# Replacements in an antibody Fv designed against a PTS EIIA type-2 domain-containing protein

The target is the PTS EIIA type-2 domain-containing protein of Nitrobacter vulgaris.

Target sequence: MQLADYLSEENTLVDVQASTKTDLLSNLCARAAVAASSDEKTVSCEILKREGLGSTGVGGGVAIPHARIPGLKSAFGVLARLQKPIDFEAIDGEPVDIVFLLLLPTATSGEHLNVLAAVARRLRNAEALQALRQAQDGAAFHSAMVA

Starting Fv, with heavy chain (HC) and light chain (LC) each numbered sequentially: VH: EVKLHQSGAELVNPGASVKISCKAPGYSILKFPVEWVKQRPGHGLEWIGEIDAPLGLTNYNEKFKDKATFTADTSSNTAYMQLSSLTSDDSAVYYCAKIEPGYWGQGTTVTVSS VL: DIELTQSPSSMYASLGERVTITCKASQDISNELNWFQQKPGKSPKTLIYHADKLMDGVPSRFSGSGSGQDYSLIISSLEFEDMGIYYCLQYYDVTITFGGGTKLELK

All structures and binding outcomes described here are computed, not measured.

## HC E50Y and LC V94L

The variant with HC E50Y and LC V94L is predicted to bind worse than the starting design, which remains the parent sequence. HC Glu50 forms a salt bridge with Arg121 on a target helix, whereas tyrosine only grazes Ala117. LC Val94, in CDR-L3, rests on target Ala117 and Ala118 and hydrogen-bonds to Arg121 through its backbone. Leucine shifts toward Asn114 and loses that bond. Hydrogen bonds to target Asn125 and Glu127 also disappear, suggesting that the bulkier pair displaces the light chain.

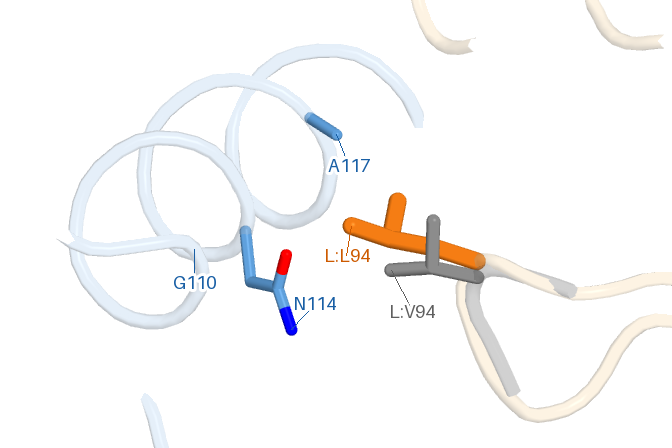
LC V94L near target Asn114 and Ala117, with the old binder laid onto the new pose (old side chain gray, new orange, target residues blue). Here and below, any dashes link polar atoms that lie close in one sampled model; the text goes by what most predictions agree on, which may be fewer bonds.

## HC P33E and LC Y91E

With HC P33E and LC Y91E, the modelled interface deteriorates sharply. HC position 33, in CDR-H1, trades proline's packing against target Arg124 for a salt bridge. LC Glu91 keeps the backbone bond to target Arg121, but LC His50 loses its bond to Glu127. The new ion pair may not repay the cost of burying charges in place of two rings.

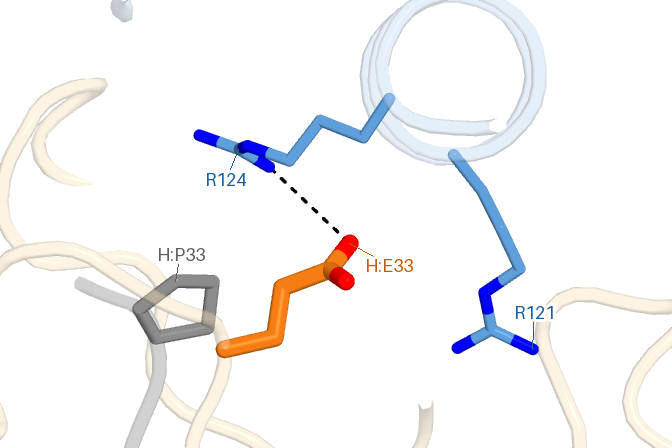
HC P33E with target Arg121 and Arg124.

## HC L55Y and LC H50K

Combining HC L55Y with LC H50K gives a variant that is far less likely to bind, by the model. In the parent sequence, HC Leu55 of CDR-H2 nestles among target Thr56, Val58, Ile64 and His66, and LC His50 hydrogen-bonds to Glu127. The variant cannot be placed reliably, so its contacts are unknown. Tyrosine may be too large for the leucine's pocket.

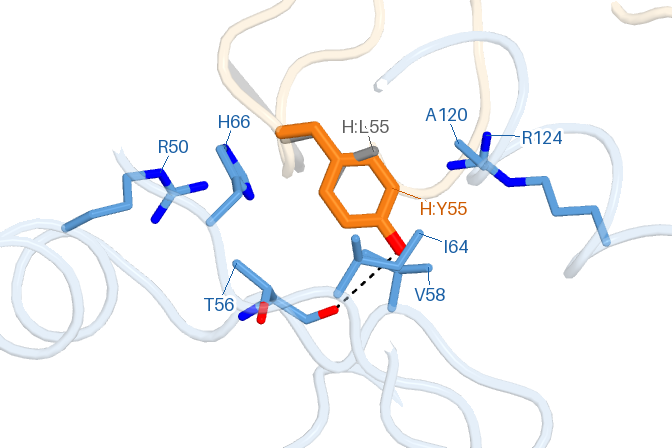
HC L55Y with target Thr56, Val58, Ile64 and His66.

## HC E50Q and LC V94P

The HC E50Q and LC V94P variant is expected to be a stronger binder and becomes the parent sequence. Glutamine gives up the salt bridge to target Arg121, although HC Glu35 pairs with that arginine in this model. LC Pro94 preserves valine's contacts with target Ala117, Ala118 and Arg121, and HC Asn59 gains a hydrogen bond to Asn114. Proline may stiffen CDR-L3 in a suitable shape, but its contribution is not isolated.

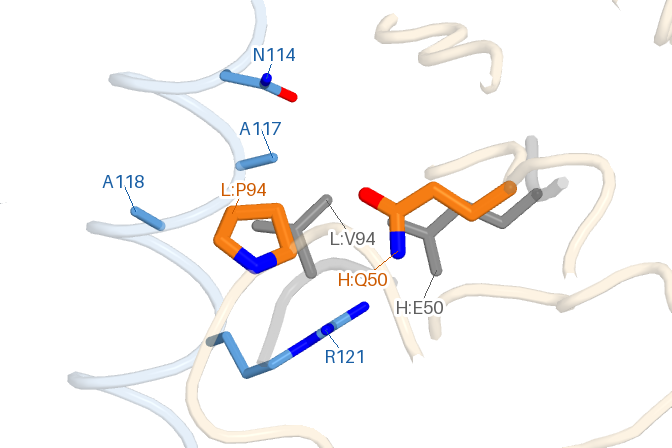
LC V94P and HC E50Q with target Ala117, Ala118 and Arg121.

## HC Q50E and HC P54K

When HC Q50E and HC P54K are introduced, the modelled interface improves, and both are carried forward. The restored HC Glu50 takes over the salt bridge to target Arg121 from HC Glu35. HC Lys54 keeps proline's backbone bond to target Arg50 and adds a hydrogen bond to the backbone of Ser55, in a loop that a long, flexible donor can reach. Either replacement could account for the gain.

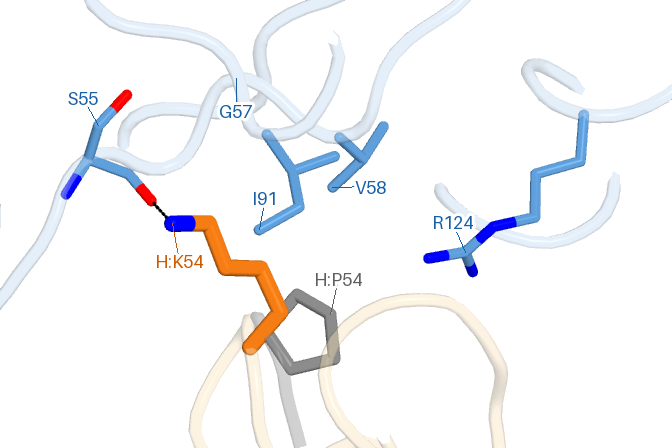
HC P54K with target Ser55, Val58 and Ile91.

## HC L57S and HC T58Y

HC L57S together with HC T58Y is predicted to bind worse and is not kept. HC Leu57 covers Leu116 and Ala117 on the target helix, while the smaller serine reaches only Leu116. HC Tyr58 loses threonine's backbone bond to target Asn114 and merely brushes Leu113. LC Pro94 also leaves Ala117, so poorer coverage of the helix is a plausible cause.

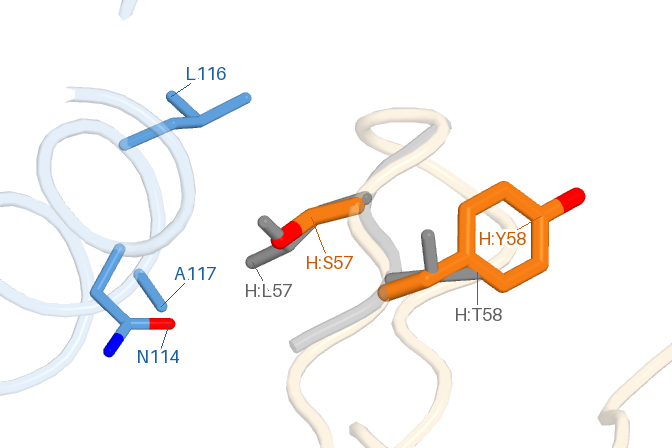
HC L57S and HC T58Y with target Asn114, Leu116 and Ala117.

## HC D52H and LC I96Y

The variant carrying HC D52H and LC I96Y is expected to be a much weaker binder. Histidine forfeits the salt bridge from HC Asp52 to target Arg124. LC Tyr96 lies against target Arg121 as isoleucine does, but that arginine now pairs with LC Asp93 instead of HC Glu50. HC Leu55 also loses contact with target Ile64 and its backbone bond to His66. Together these changes suggest a loosened CDR-H2.

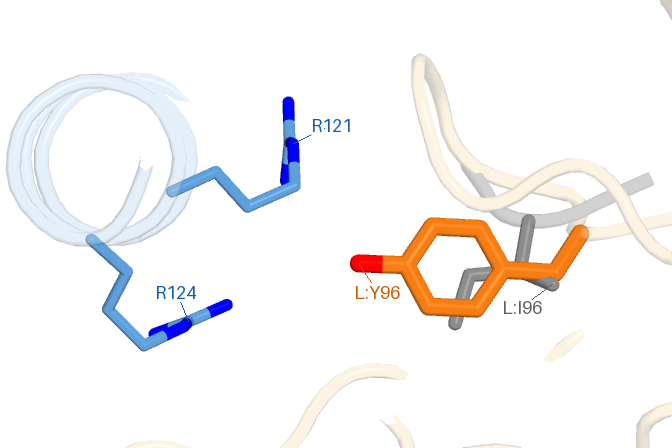
LC I96Y with target Arg121 and Arg124.

## HC E50D and HC D52N

Although chemically conservative, HC E50D and HC D52N make the Fv far less likely to bind, by the model, and no dependable pose emerges. The original residues form salt bridges with target Arg121 and Arg124, respectively. Aspartate shortens one acid and asparagine neutralizes the other, which may compromise both pairings at once.

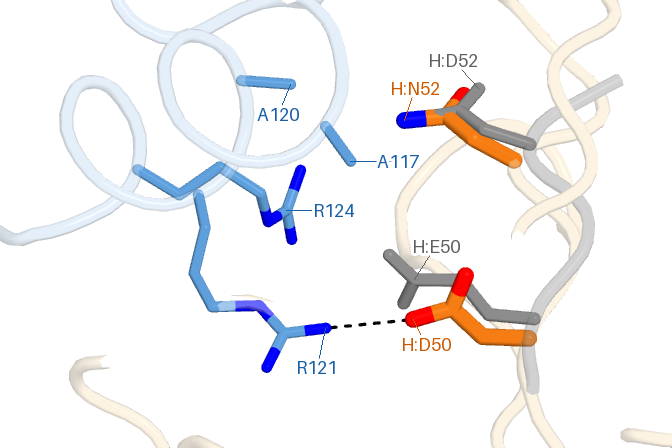
HC E50D and HC D52N with target Arg121 and Arg124.

## HC N59D and LC E32D

With HC N59D and LC E32D, the Fv is predicted to bind better, and this variant becomes the parent sequence. HC Asp59 stays against target Ala117 but no longer packs against Asn114. LC Asp32, in CDR-L1, keeps glutamate's hydrogen bond and packing with target Asn125. These contacts do not explain the gain, though extra negative charge may suit the arginine-rich helix.

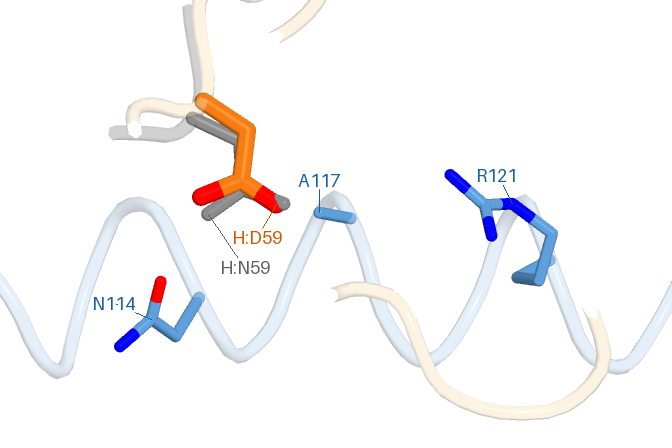
HC N59D with target Asn114, Ala117 and Arg121.

## HC L55I and HC L57Q

The modelled interface deteriorates greatly with HC L55I and HC L57Q. Isoleucine keeps the backbone bonds to target Arg50 and His66 and touches Leu116, but withdraws from Thr56, Val58 and Ile64. HC Gln57 retains leucine's helix contacts and adds a hydrogen bond to target Asn114, while HC Lys54 loses its contacts with Arg50 and Ile91. The pocket appears sensitive to side-chain branching as well as hydrophobicity.

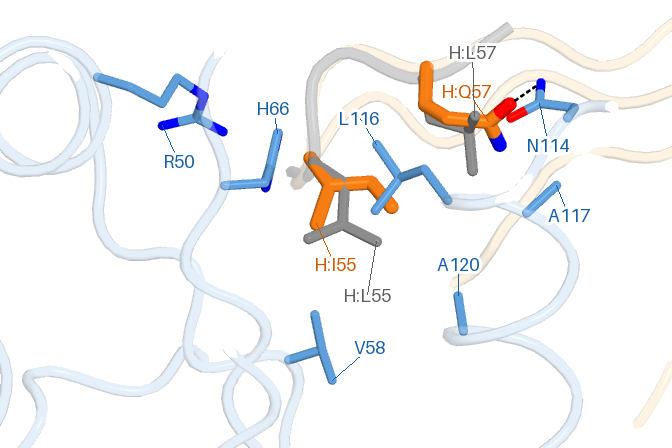
HC L55I and HC L57Q with target Val58, His66, Asn114 and Leu116.

## HC E50K and HC L55N

The HC E50K and HC L55N variant is expected to be a far weaker binder, and its position on the target is uncertain. Lysine puts a positive charge where glutamate pairs with target Arg121. Asparagine puts a polar amide where leucine meets target Val58 and Ile64. Either mismatch could be responsible.

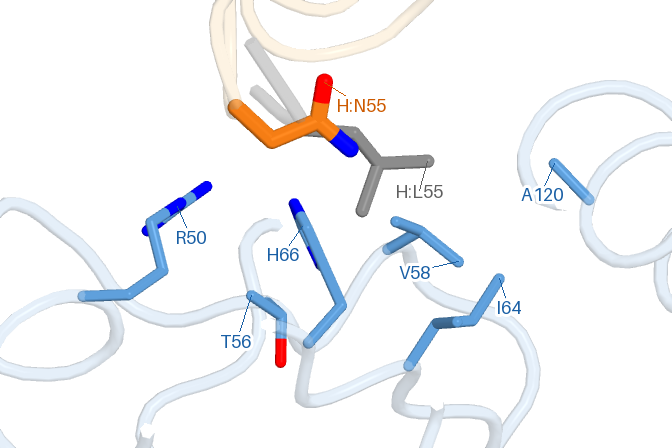
HC L55N near target Val58, Ile64 and His66, with the variant laid onto the earlier design's pose.

## HC T58I and LC D32E

Pairing HC T58I with the reversion LC D32E leaves the Fv less likely to bind, by the model. HC position 58 is peripheral with either side chain. LC Glu32 still hydrogen-bonds to target Asn125 but no longer packs against it, and LC Ser30 loses its hydrogen bonding to the same residue. The shorter aspartate may let CDR-L1 sit closer.

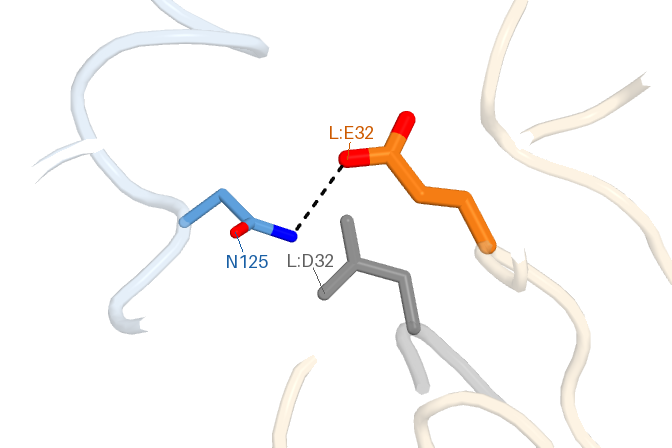
LC D32E with target Asn125.

## HC P33L and HC L57I

With HC P33L and HC L57I, the variant is predicted to bind much worse, and the model cannot settle on a placement. In the parent sequence, HC Pro33 lies against target Arg124 and HC Leu57 against Leu116 and Ala117. Both replacements remain nonpolar, so altered shape or loop conformation is a likelier cause than polarity.

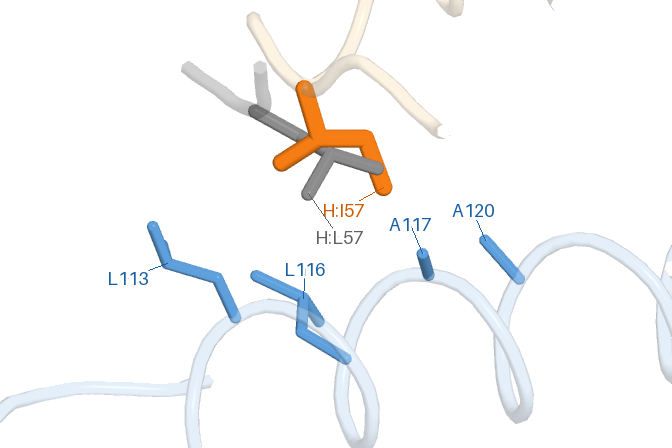
HC L57I with target Leu113, Leu116 and Ala117.

## HC L55Y and LC D32G

HC L55Y combined with LC D32G is expected to give a much weaker binder, again without a reliable pose. Glycine removes the side chain that engages target Asn125. Tyrosine at HC position 55 has now accompanied a large predicted loss with two different partners, consistent with crowding near target Val58 and Ile64.

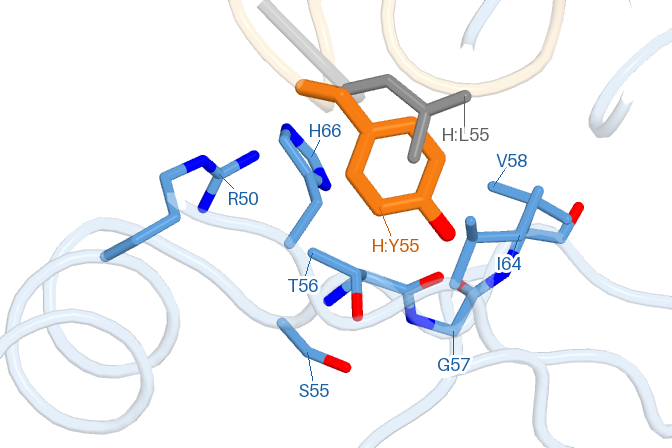
HC L55Y near target Thr56, Val58, Ile64 and His66, with the variant laid onto the earlier design's pose.

## LC D93N and LC P94D

The modelled interface deteriorates with LC D93N and LC P94D. Both positions keep their backbone bonds to target Arg121, but LC Tyr91 loses its own. LC Asp94 also gives up proline's packing against target Ala117 and Ala118, whose methyl groups offer little to a carboxylate.

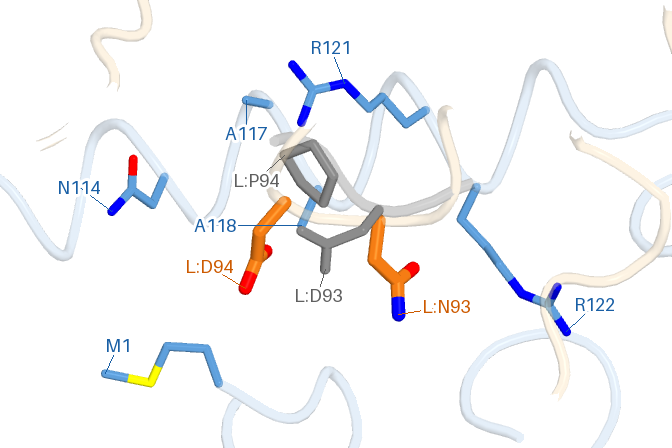
LC P94D and LC D93N with target Ala117, Ala118 and Arg121.

## HC E35L and LC H50W

A variant with HC E35L and LC H50W is much less likely to bind, by the model. HC Glu35 is only marginally in contact with target Arg121, and leucine makes no lasting target contact. In CDR-L2, tryptophan exchanges histidine's hydrogen bond to target Glu127 for packing against Asn125 and Glu127, while LC Ser30 loses its bonds to Asn125. This polar edge may favor hydrogen bonding over bulk.

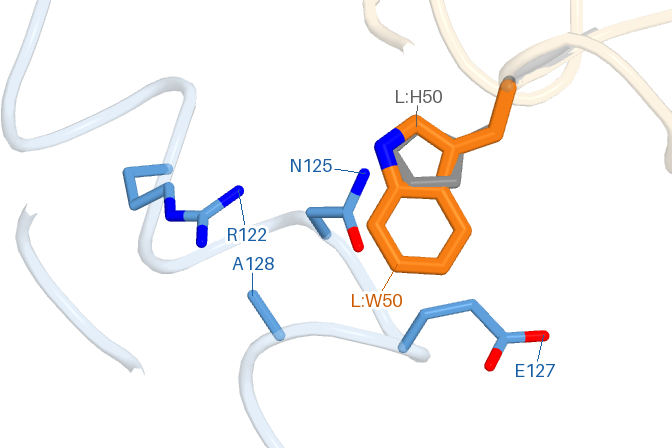
LC H50W near target Asn125 and Glu127, with the old binder laid onto the new pose.

## HC L57S and LC Y91N

HC L57S with LC Y91N is predicted to bind far worse, so the parent sequence stands. Serine again loses target Ala117, while LC Asn91 preserves the backbone bond to Arg121. Elsewhere, HC Lys54 leaves target Ile91 and LC Ser30 loses its bonds to Asn125. The tyrosine ring may support the surrounding loops, though its role is not isolated.

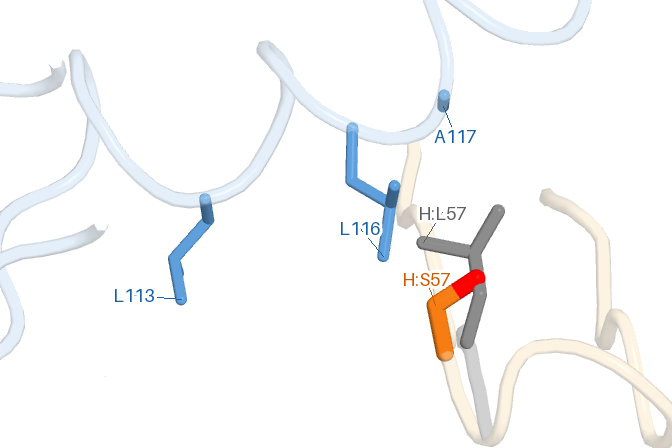
HC L57S with target Leu113, Leu116 and Ala117.

## The resulting design

The best design carries HC P54K, HC N59D, LC E32D and LC V94P. It is predicted to bind far better than the starting Fv, and its interface is modelled with confidence.

Final sequence: VH: EVKLHQSGAELVNPGASVKISCKAPGYSILKFPVEWVKQRPGHGLEWIGEIDAKLGLTDYNEKFKDKATFTADTSSNTAYMQLSSLTSDDSAVYYCAKIEPGYWGQGTTVTVSS VL: DIELTQSPSSMYASLGERVTITCKASQDISNDLNWFQQKPGKSPKTLIYHADKLMDGVPSRFSGSGSGQDYSLIISSLEFEDMGIYYCLQYYDPTITFGGGTKLELK

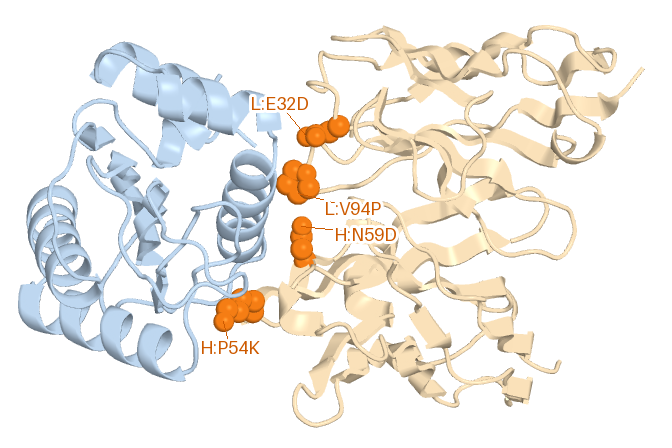
The final complex, with the target pale blue, the binder pale orange and side chains that differ from the start as orange spheres.

## What the predictions favor

Because replacements come in pairs, preferences at single positions are inferences. The predictions favor leucine at HC 55, in the pocket formed by target Thr56, Val58, Ile64 and His66, and leucine at HC 57, over Leu116 and Ala117. Every variant altering either fares worse, even with isoleucine. A compact nonpolar residue at LC 94, proline in the best design, suits target Ala117 and Ala118.

Target Arg121 is held by the CDR-L3 backbone and by HC Glu50, where glutamine is also tolerated. Near target Arg124, the predictions favor keeping HC Pro33 and HC Asp52, although the latter's salt bridge is not among the final model's main contacts. HC Lys54 reaches the target loop at Ser55, and HC Asp59 lies beside Ala117. Target Asn125 and Glu127 are best met by hydrogen-bonding side chains: LC Ser30, Asn31, Asp32 and His50.

The predictions argue against new bulky aromatics at these sites, positive charge facing Arg121, polar residues on the nonpolar patches, and replacing LC Tyr91. An added salt bridge or hydrogen bond does not ensure a better modelled interface when existing packing is lost.